Client: The target is an XRE family transcriptional regulator from Eubacteriales, possibly a single domain: MRQYIRYYPRLRDMREDHDLTQTQIAEVLGTVQTQYSKYEQGIQEIPFHHVITLAKLYNISLDYLAGLIDEERPLYRDAHKKR

The starting nanobody, numbered sequentially: QVQLVESGGGSVQAGGSLRLSCAASGNISSIKVMGWFRQAPGKEREGVAALLVIIGKTYYADSVKGRFTVSLDNAKNTVYLQMNSLKPEDTALYYCAAALGIGGGGGLDESGYNYWGQGTQVTVSA

The two are predicted to dock like this:
């Protein structure tokens, strides 16, 4: 039984899918590449406010980033479907 | 609310250059991505270029790589599309768009964009 989870593979997946480097994401978060690398590897727990920043950056639900669902759902409303 | 106004469209012979401008106004602080789209007659609208505002990362459709450059002037809240080596196939109505996040396709998927301009016509003659 796991006592807690700090490895979130979708952090790497989303970054690579958008052709971004760890250095570029670290810049977005206001940290350095080596610190962000530790978050991606699960060596250190990513602060929740950084997860929120990444969800906004990628326009993706927190549920998907955390691995709670497998459907990529946008965070923001789709402009094409807005009335 | 965000307003986008394109300018710089026109007619040019193949091999020529044009520079499109898109001035953004309103509540622009939440905008993460600025993109350019185009729609040729009888075709679906397609993503051309996009820029992730905070770090300047750019994305381009394969058909325009090496010929088109997107850039941003933060002081004027204006994004540009420099179009070089224009071809008749580039003839289209060009739209500026803005989004709150990257979304799919590196910003080239129109479904992620919340705000749109009215378009500026680019015509490239053989």
């Amino acid at each position: 039984m796991r006592q807690y989870i700090r490895y979130y593979p979708r952090l790497r997946d989303m970054r690579e899918d958008h052709d971004l480097t760890q250095t570029q994401i670290a810049e977005v978060l206001g940290t350095v590449q080596t610190q962000y690398s530790k978050y991606e590897q699960g060596i250190q727990e990513i602060p929740f406010h950084h997860v929120i920043t990444l969800a906004k950056l990628y326009n993706i639900s927190l549920d998907y980033l955390a691995g709670l669902i497998d459907e990529e759902r946008p965070l923001y409303r789709d402009a094409h479907k807005k009335r | 609310q965000v307003q986008l106004v394109e300018s710089g469209g026109g007619s040019v012979q193949a091999g020529g250059s044009l520079r499109l401008s898109c001035a953004a106004s309103g509540n622009i602080s939440s905008i993460k991505v600025m993109g350019w789209f185009r729609q040729a007659p009888g075709k679906e609208r397609e993503g051309v270029a996009a820029l992730l505002v905070i770090i300047g990362k750019t994305y381009y459709a394969d058909s325009v790589k090496g010929r088109f450059t997107v850039s941003l002037d933060n002081a004027k809240n204006t994004v540009y599309l420099q179009m070089n080596s224009l071809k008749p196939e580039d003839t289209a109505l060009y739209y500026c768009a803005a989004a709150l996040g990257i979304g799919g396709g590196g910003g080239l998927d129109e479904s992620g964009y919340n705000y749109w301009g009215q378009g500026t016509q680019v015509t490239v003659s053989a």

Consultant: All structures and binding outcomes here are computational estimates, and none has been measured.

Client: Nanobody G101, in CDR3, grazes target K56, L57, N59 and Y76, while G103's backbone hydrogen-bonds to target H18. Would G101L+G103R make the complex more or less stable?

Consultant: Much less stable, by prediction, with no reliable pose. Either glycine may provide clearance or a backbone shape that larger residues cannot. The starting design remains the incumbent, our best so far.

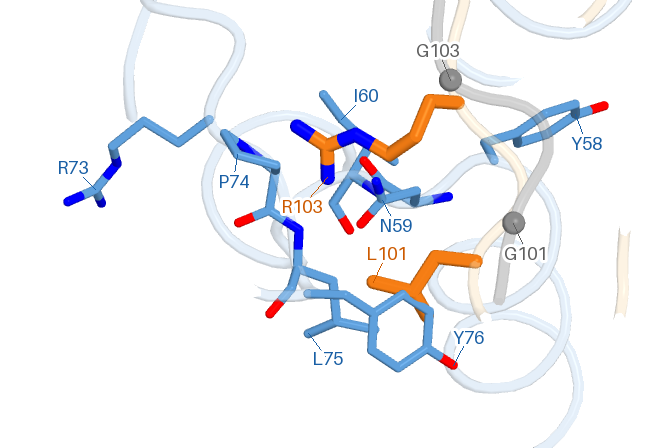
G101L+G103R is overlaid on the earlier pose near target Y58, N59 and Y76, with old side chains gray, new ones orange and target residues blue. Throughout, dashed lines are the polar contacts of just the one model drawn; some don't hold up in repeat predictions, and the text doesn't count them.

Client: I102 in CDR3 rests against target H18 and L57, sharing a backbone hydrogen bond with L57. Is I102R an upgrade?

Consultant: No, it's a large predicted downgrade, and the placement becomes uncertain. A long, charged arginine probably suits this snug site poorly.

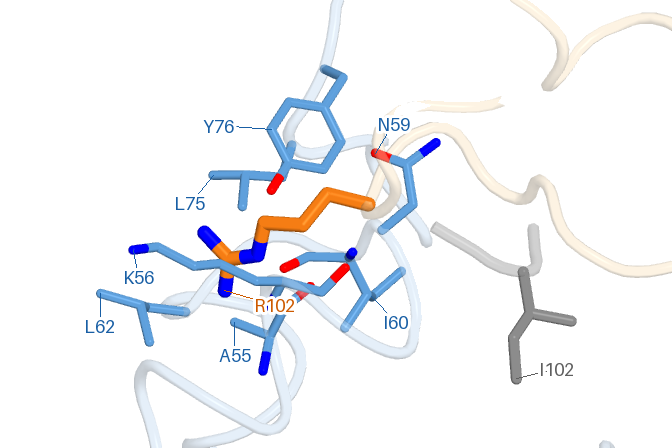
I102R is overlaid on the earlier pose near target K56, N59 and Y76.

Client: CDR3's L100 lies against target Y76. Does L100D give a better binder?

Consultant: No, a far poorer one is expected, without a trustworthy pose. Aspartate likely trades hydrophobic contact with the ring for a charge that prefers water.

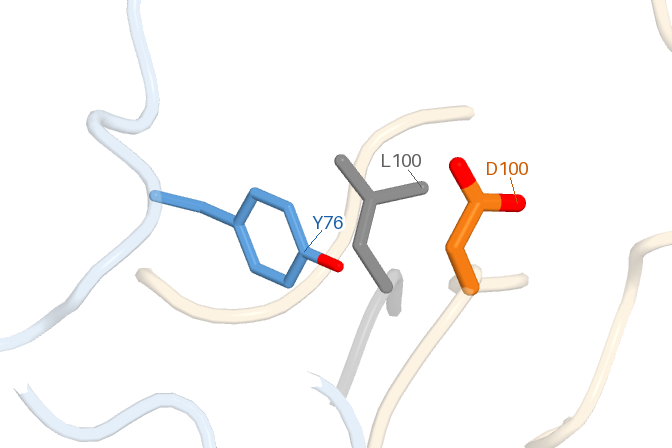
L100D is shown beside target Y76.

Client: I55 in CDR2 touches target Q24, E27 and V28, and I102 meets target H18 and L57. How would I55H+I102W affect stability?

Consultant: Predicted stability falls sharply, and no dependable arrangement emerges. Rings may fit badly where branched aliphatic side chains sat, though the substitutions cannot be judged separately.

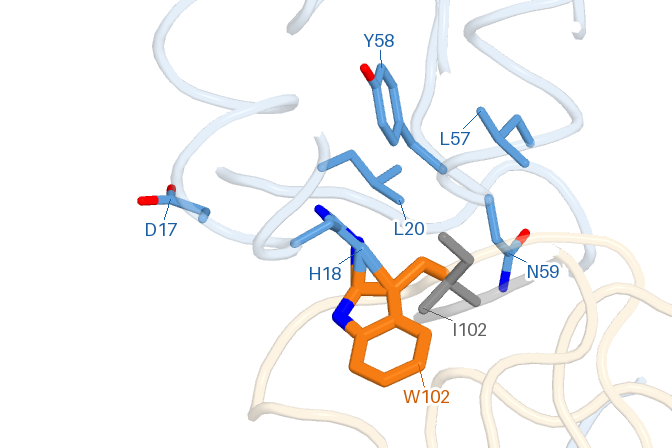
I102W is shown near target H18, L57 and Y58.

Client: CDR2's K57 touches target D19 and L20, forming a salt bridge with D19 and a hydrogen bond to its backbone. Is K57E+I102S, which also replaces the isoleucine against target H18 and L57, an upgrade?

Consultant: No, it's a steep downgrade in prediction, with the pose unresolved. Glutamate could repel D19, and serine offers little hydrophobic surface. Either might be responsible.

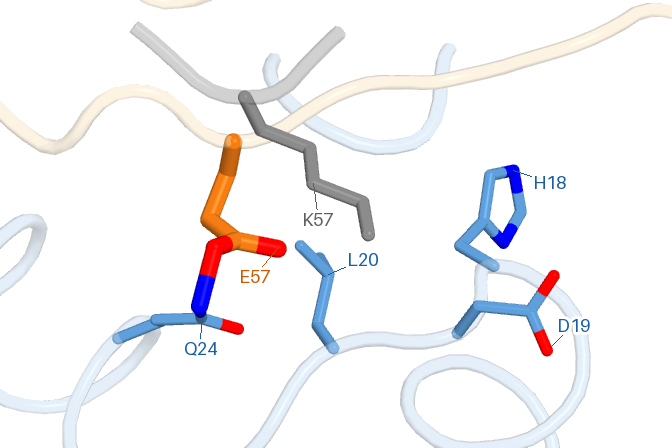
K57E is shown near target D19 and L20.

Client: G103 has its backbone bond to target H18, and N114 in CDR3 contacts target A79. Is G103K+N114P the better binder?

Consultant: No, it's predicted to be poorer, though the drop is milder than the earlier ones. Its placement is uncertain. Replacing glycine and introducing proline both restrict the backbone, which may distort the loop.

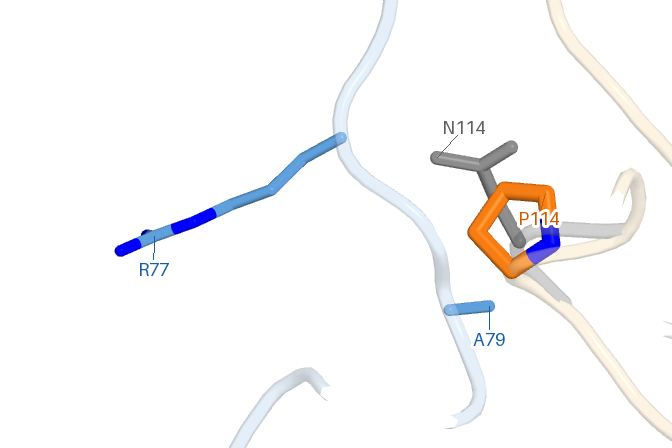
N114P is overlaid on the earlier pose near target R77 and A79.

Client: Y59 in CDR2 leans on target H18 and hydrogen-bonds to its backbone. Would Y59L raise or lower stability?

Consultant: It lowers computed stability greatly, leaving no credible pose. Leucine is hydrophobic but lacks the ring and hydroxyl that presumably engage H18.

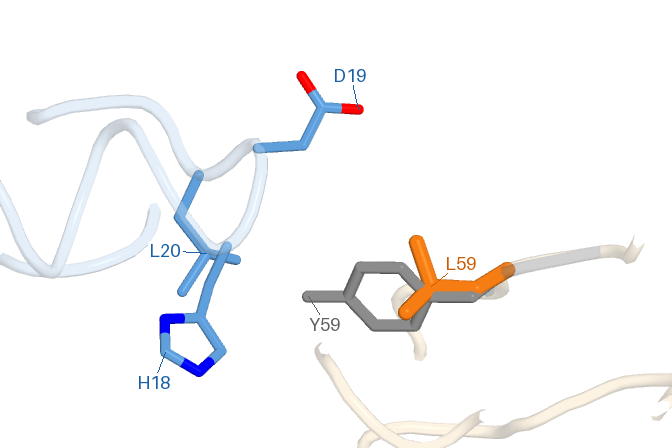
Y59L is overlaid on the earlier pose near target H18, D19 and L20.

Client: CDR2's L52 sits against target L57. Is L52K an upgrade on the incumbent?

Consultant: No, the prediction is a major downgrade, with no settled binding mode. Burying a charge against a leucine is probably costly.

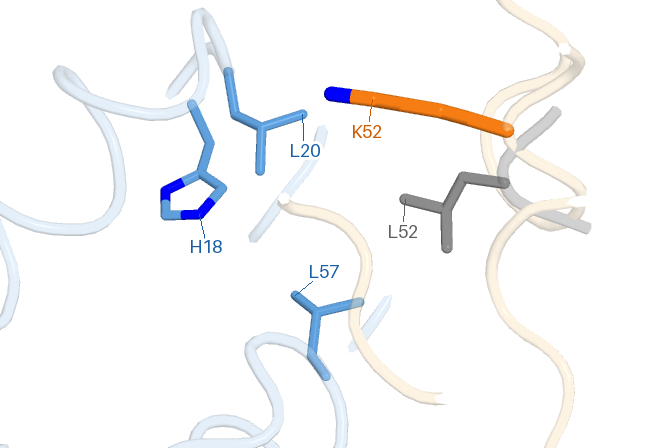
L52K is shown near target H18, L20 and L57.

Client: Y59D+L100F changes the residues against target H18 and Y76, respectively. Does it bind better?

Consultant: No, it's expected to bind far more poorly and cannot be placed reliably. Phenylalanine could suit a tyrosine partner, but the short aspartate likely loses the hold on H18, so L100F's own effect is unknown.

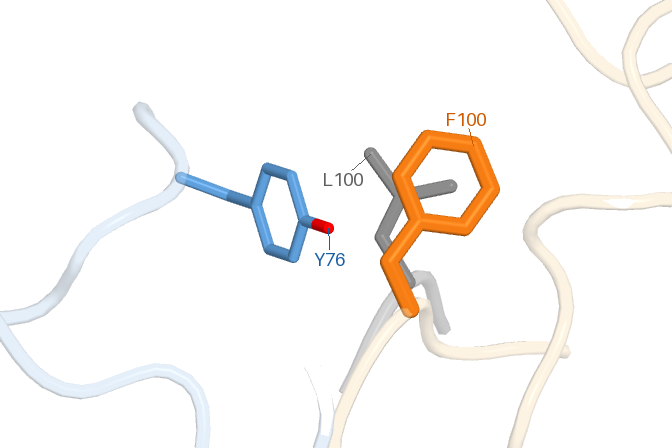
L100F is shown beside target Y76.

Client: What does I55Y alone do to stability, at the contact with target Q24, E27 and V28?

Consultant: The modelled complex is much less stable, and its geometry is doubtful. Tyrosine may be too bulky against this helix.

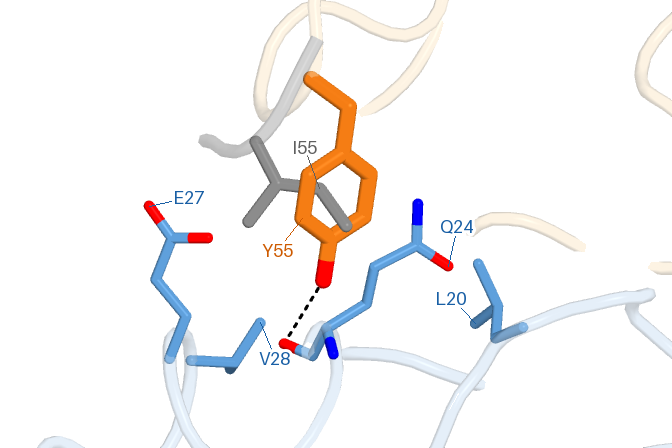
I55Y is shown near target Q24, E27 and V28.

Client: Is K57G, at the salt bridge with target D19, an upgrade?

Consultant: No, it's a severe predicted downgrade, lacking a convincing pose. Glycine brings no repelling charge, which suggests that lysine's own bonding and packing matter.

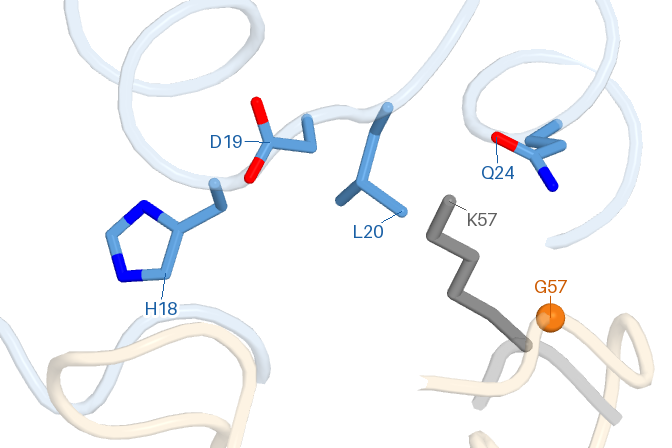
K57G is shown near target D19 and L20.

Client: I55K puts a positive charge where isoleucine touches target Q24, E27 and V28. Is that a better binder?

Consultant: No, it's far poorer by prediction, with no firm placement. Pairing with E27 is conceivable, but compact, nonpolar shape seems to count for more.

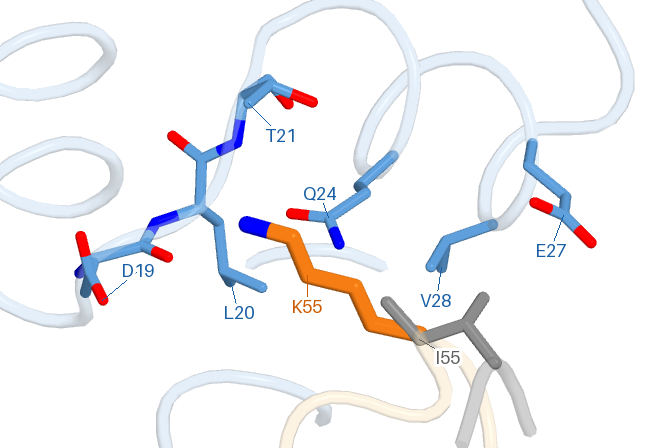
I55K is overlaid on the earlier pose near target Q24, E27 and V28.

Client: With L52R at the contact with target L57, is the complex more or less stable?

Consultant: It's predicted to be much less stable, and the pose is unclear. As with lysine, a long, charged side chain appears mismatched to this hydrophobic spot.

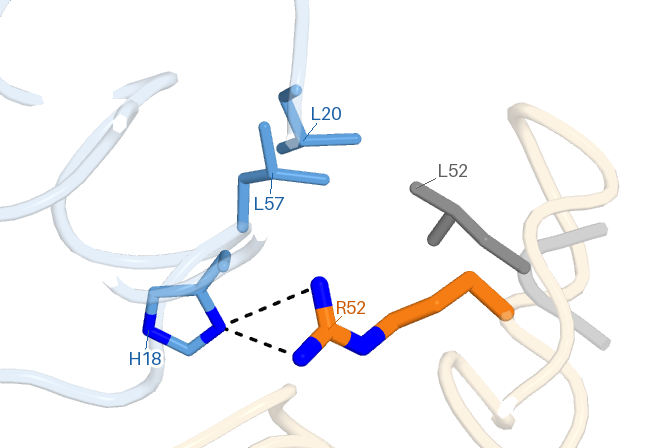
L52R is shown near target H18, L20 and L57.

Client: Y59H swaps one polar ring for another against target H18. Is it an upgrade?

Consultant: No, a large downgrade is expected, with no reliable orientation. Histidine is shorter and may not reach the backbone that tyrosine bonds to.

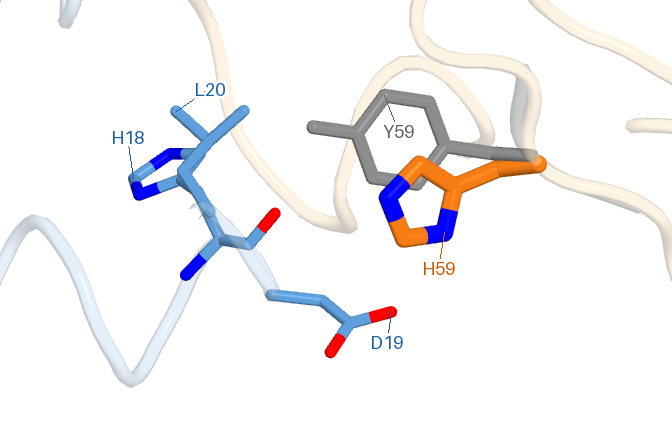
Y59H is overlaid on the earlier pose near target H18, D19 and L20.

Client: Does N114H, at the contact with target A79, beat the incumbent?

Consultant: Yes, it's predicted to be the better binder and becomes the incumbent. H114 settles against target Y76. Its ring plausibly offers more packing surface than asparagine, without proline's backbone constraint.

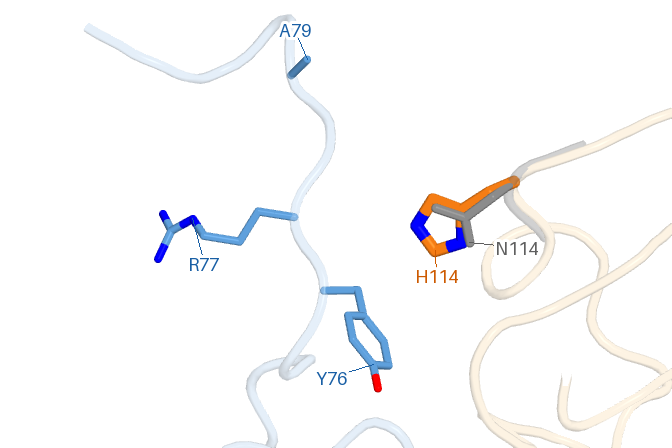
N114H is shown near target Y76, R77 and A79.

Client: On that background, would Y59V, replacing the tyrosine bonded to target H18, make the complex more or less stable?

Consultant: Far less stable in the model, with no dependable pose, so tyrosine stays. Together with leucine and histidine, valine suggests that this site needs both reach and a hydrogen-bonding tip.

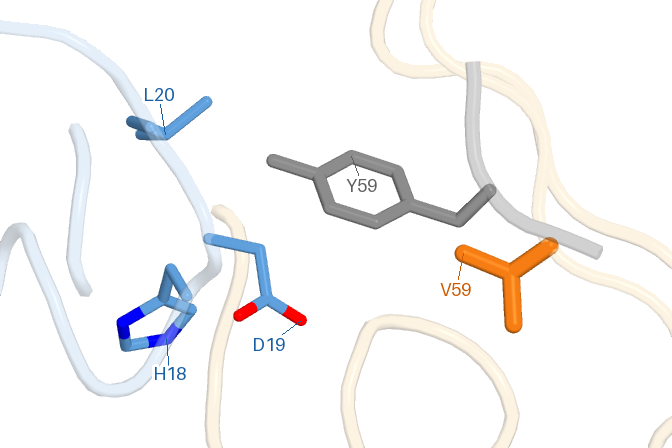
Y59V is shown near target H18, D19 and L20.

Client: G106 in CDR3 only brushes target H18. Is G106K an upgrade?

Consultant: Yes, it's a predicted upgrade, and it joins N114H in the incumbent. K106 forms a salt bridge with target D19. The gain likely comes from reaching an acidic partner out of a position that had little contact to lose.

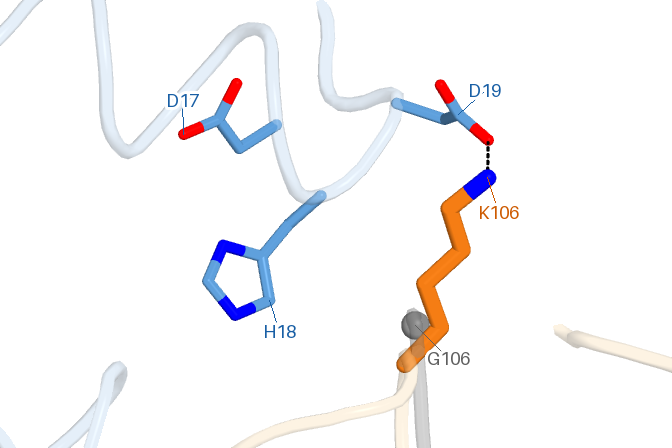
G106K is shown near target D17, H18 and D19.

Client: I55 touches target Q24, E27 and V28, while I102 touches target H18 and L57 and bonds to L57's backbone. Is I55V+I102L a better binder than the incumbent?

Consultant: Yes, it's expected to bind better, and both substitutions are kept. V55 retains Q24 and E27 but loses V28. L102 keeps H18 and the backbone bond, but no longer packs against L57. Elsewhere, nanobody K32 in CDR1 gains contact with target K56, and L52 with target L20. These conservative swaps may let the loops seat differently, but the contacts don't reveal which one helps.

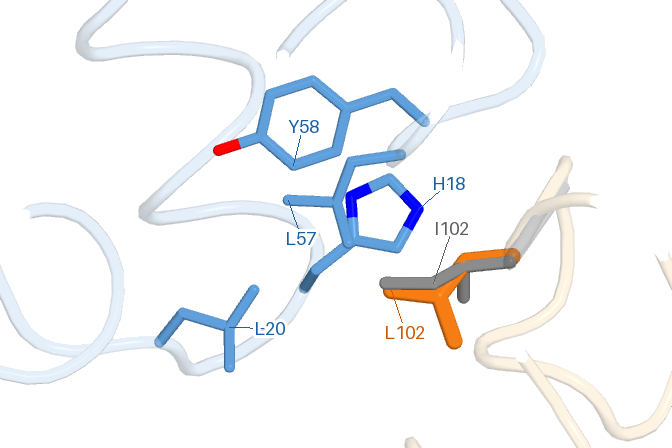
I102L is shown near target H18, L20, L57 and Y58.

Client: Which design comes out best overall?

Consultant: The one carrying I55V+I102L+G106K+N114H. It is predicted to bind far better than the start, although confidence in its interface is only moderate.

Its sequence is: QVQLVESGGGSVQAGGSLRLSCAASGNISSIKVMGWFRQAPGKEREGVAALLVIVGKTYYADSVKGRFTVSLDNAKNTVYLQMNSLKPEDTALYYCAAALGLGGGKGLDESGYHYWGQGTQVTVSA

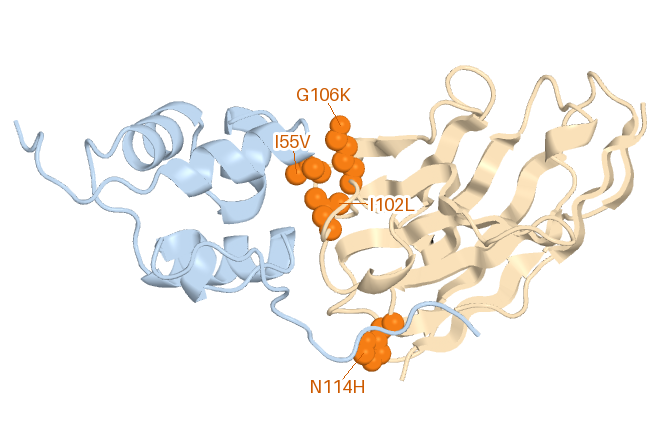
The whole final complex shows the target in pale blue and the nanobody in pale orange, with side chains that differ from the start as orange spheres.

Client: What does this target want from a binder?

Consultant: The predictions favor a firm hold around target H18 and D19. Keep tyrosine at nanobody 59 for packing and its backbone hydrogen bond to H18. Keep lysine at 57, which in the final model bonds to D19's backbone and touches L20, while lysine at 106 supplies the salt bridge. G103 makes backbone bonds to target H18 and Y58, and glycine looks safest there and at 101, though both were changed only in pairs.

Around that core, the models prefer compact aliphatic residues: L52 against target L20 and L57, V55 against Q24 and E27, and L102 against H18. I54, never varied, covers target V28. Toward the target's C-terminus, L100 meets Y76 and framework W116 meets K81. Histidine is favored at 114, where it finally rests on target A79, so its benefit may not depend on Y76.

The predictions argue against positive charges at nanobody 52, 55 and 102, aspartate at 100, tyrosine at 55, and shortening the side chains at 57 or 59. They favor added charge where it can reach a partner without displacing hydrophobic packing.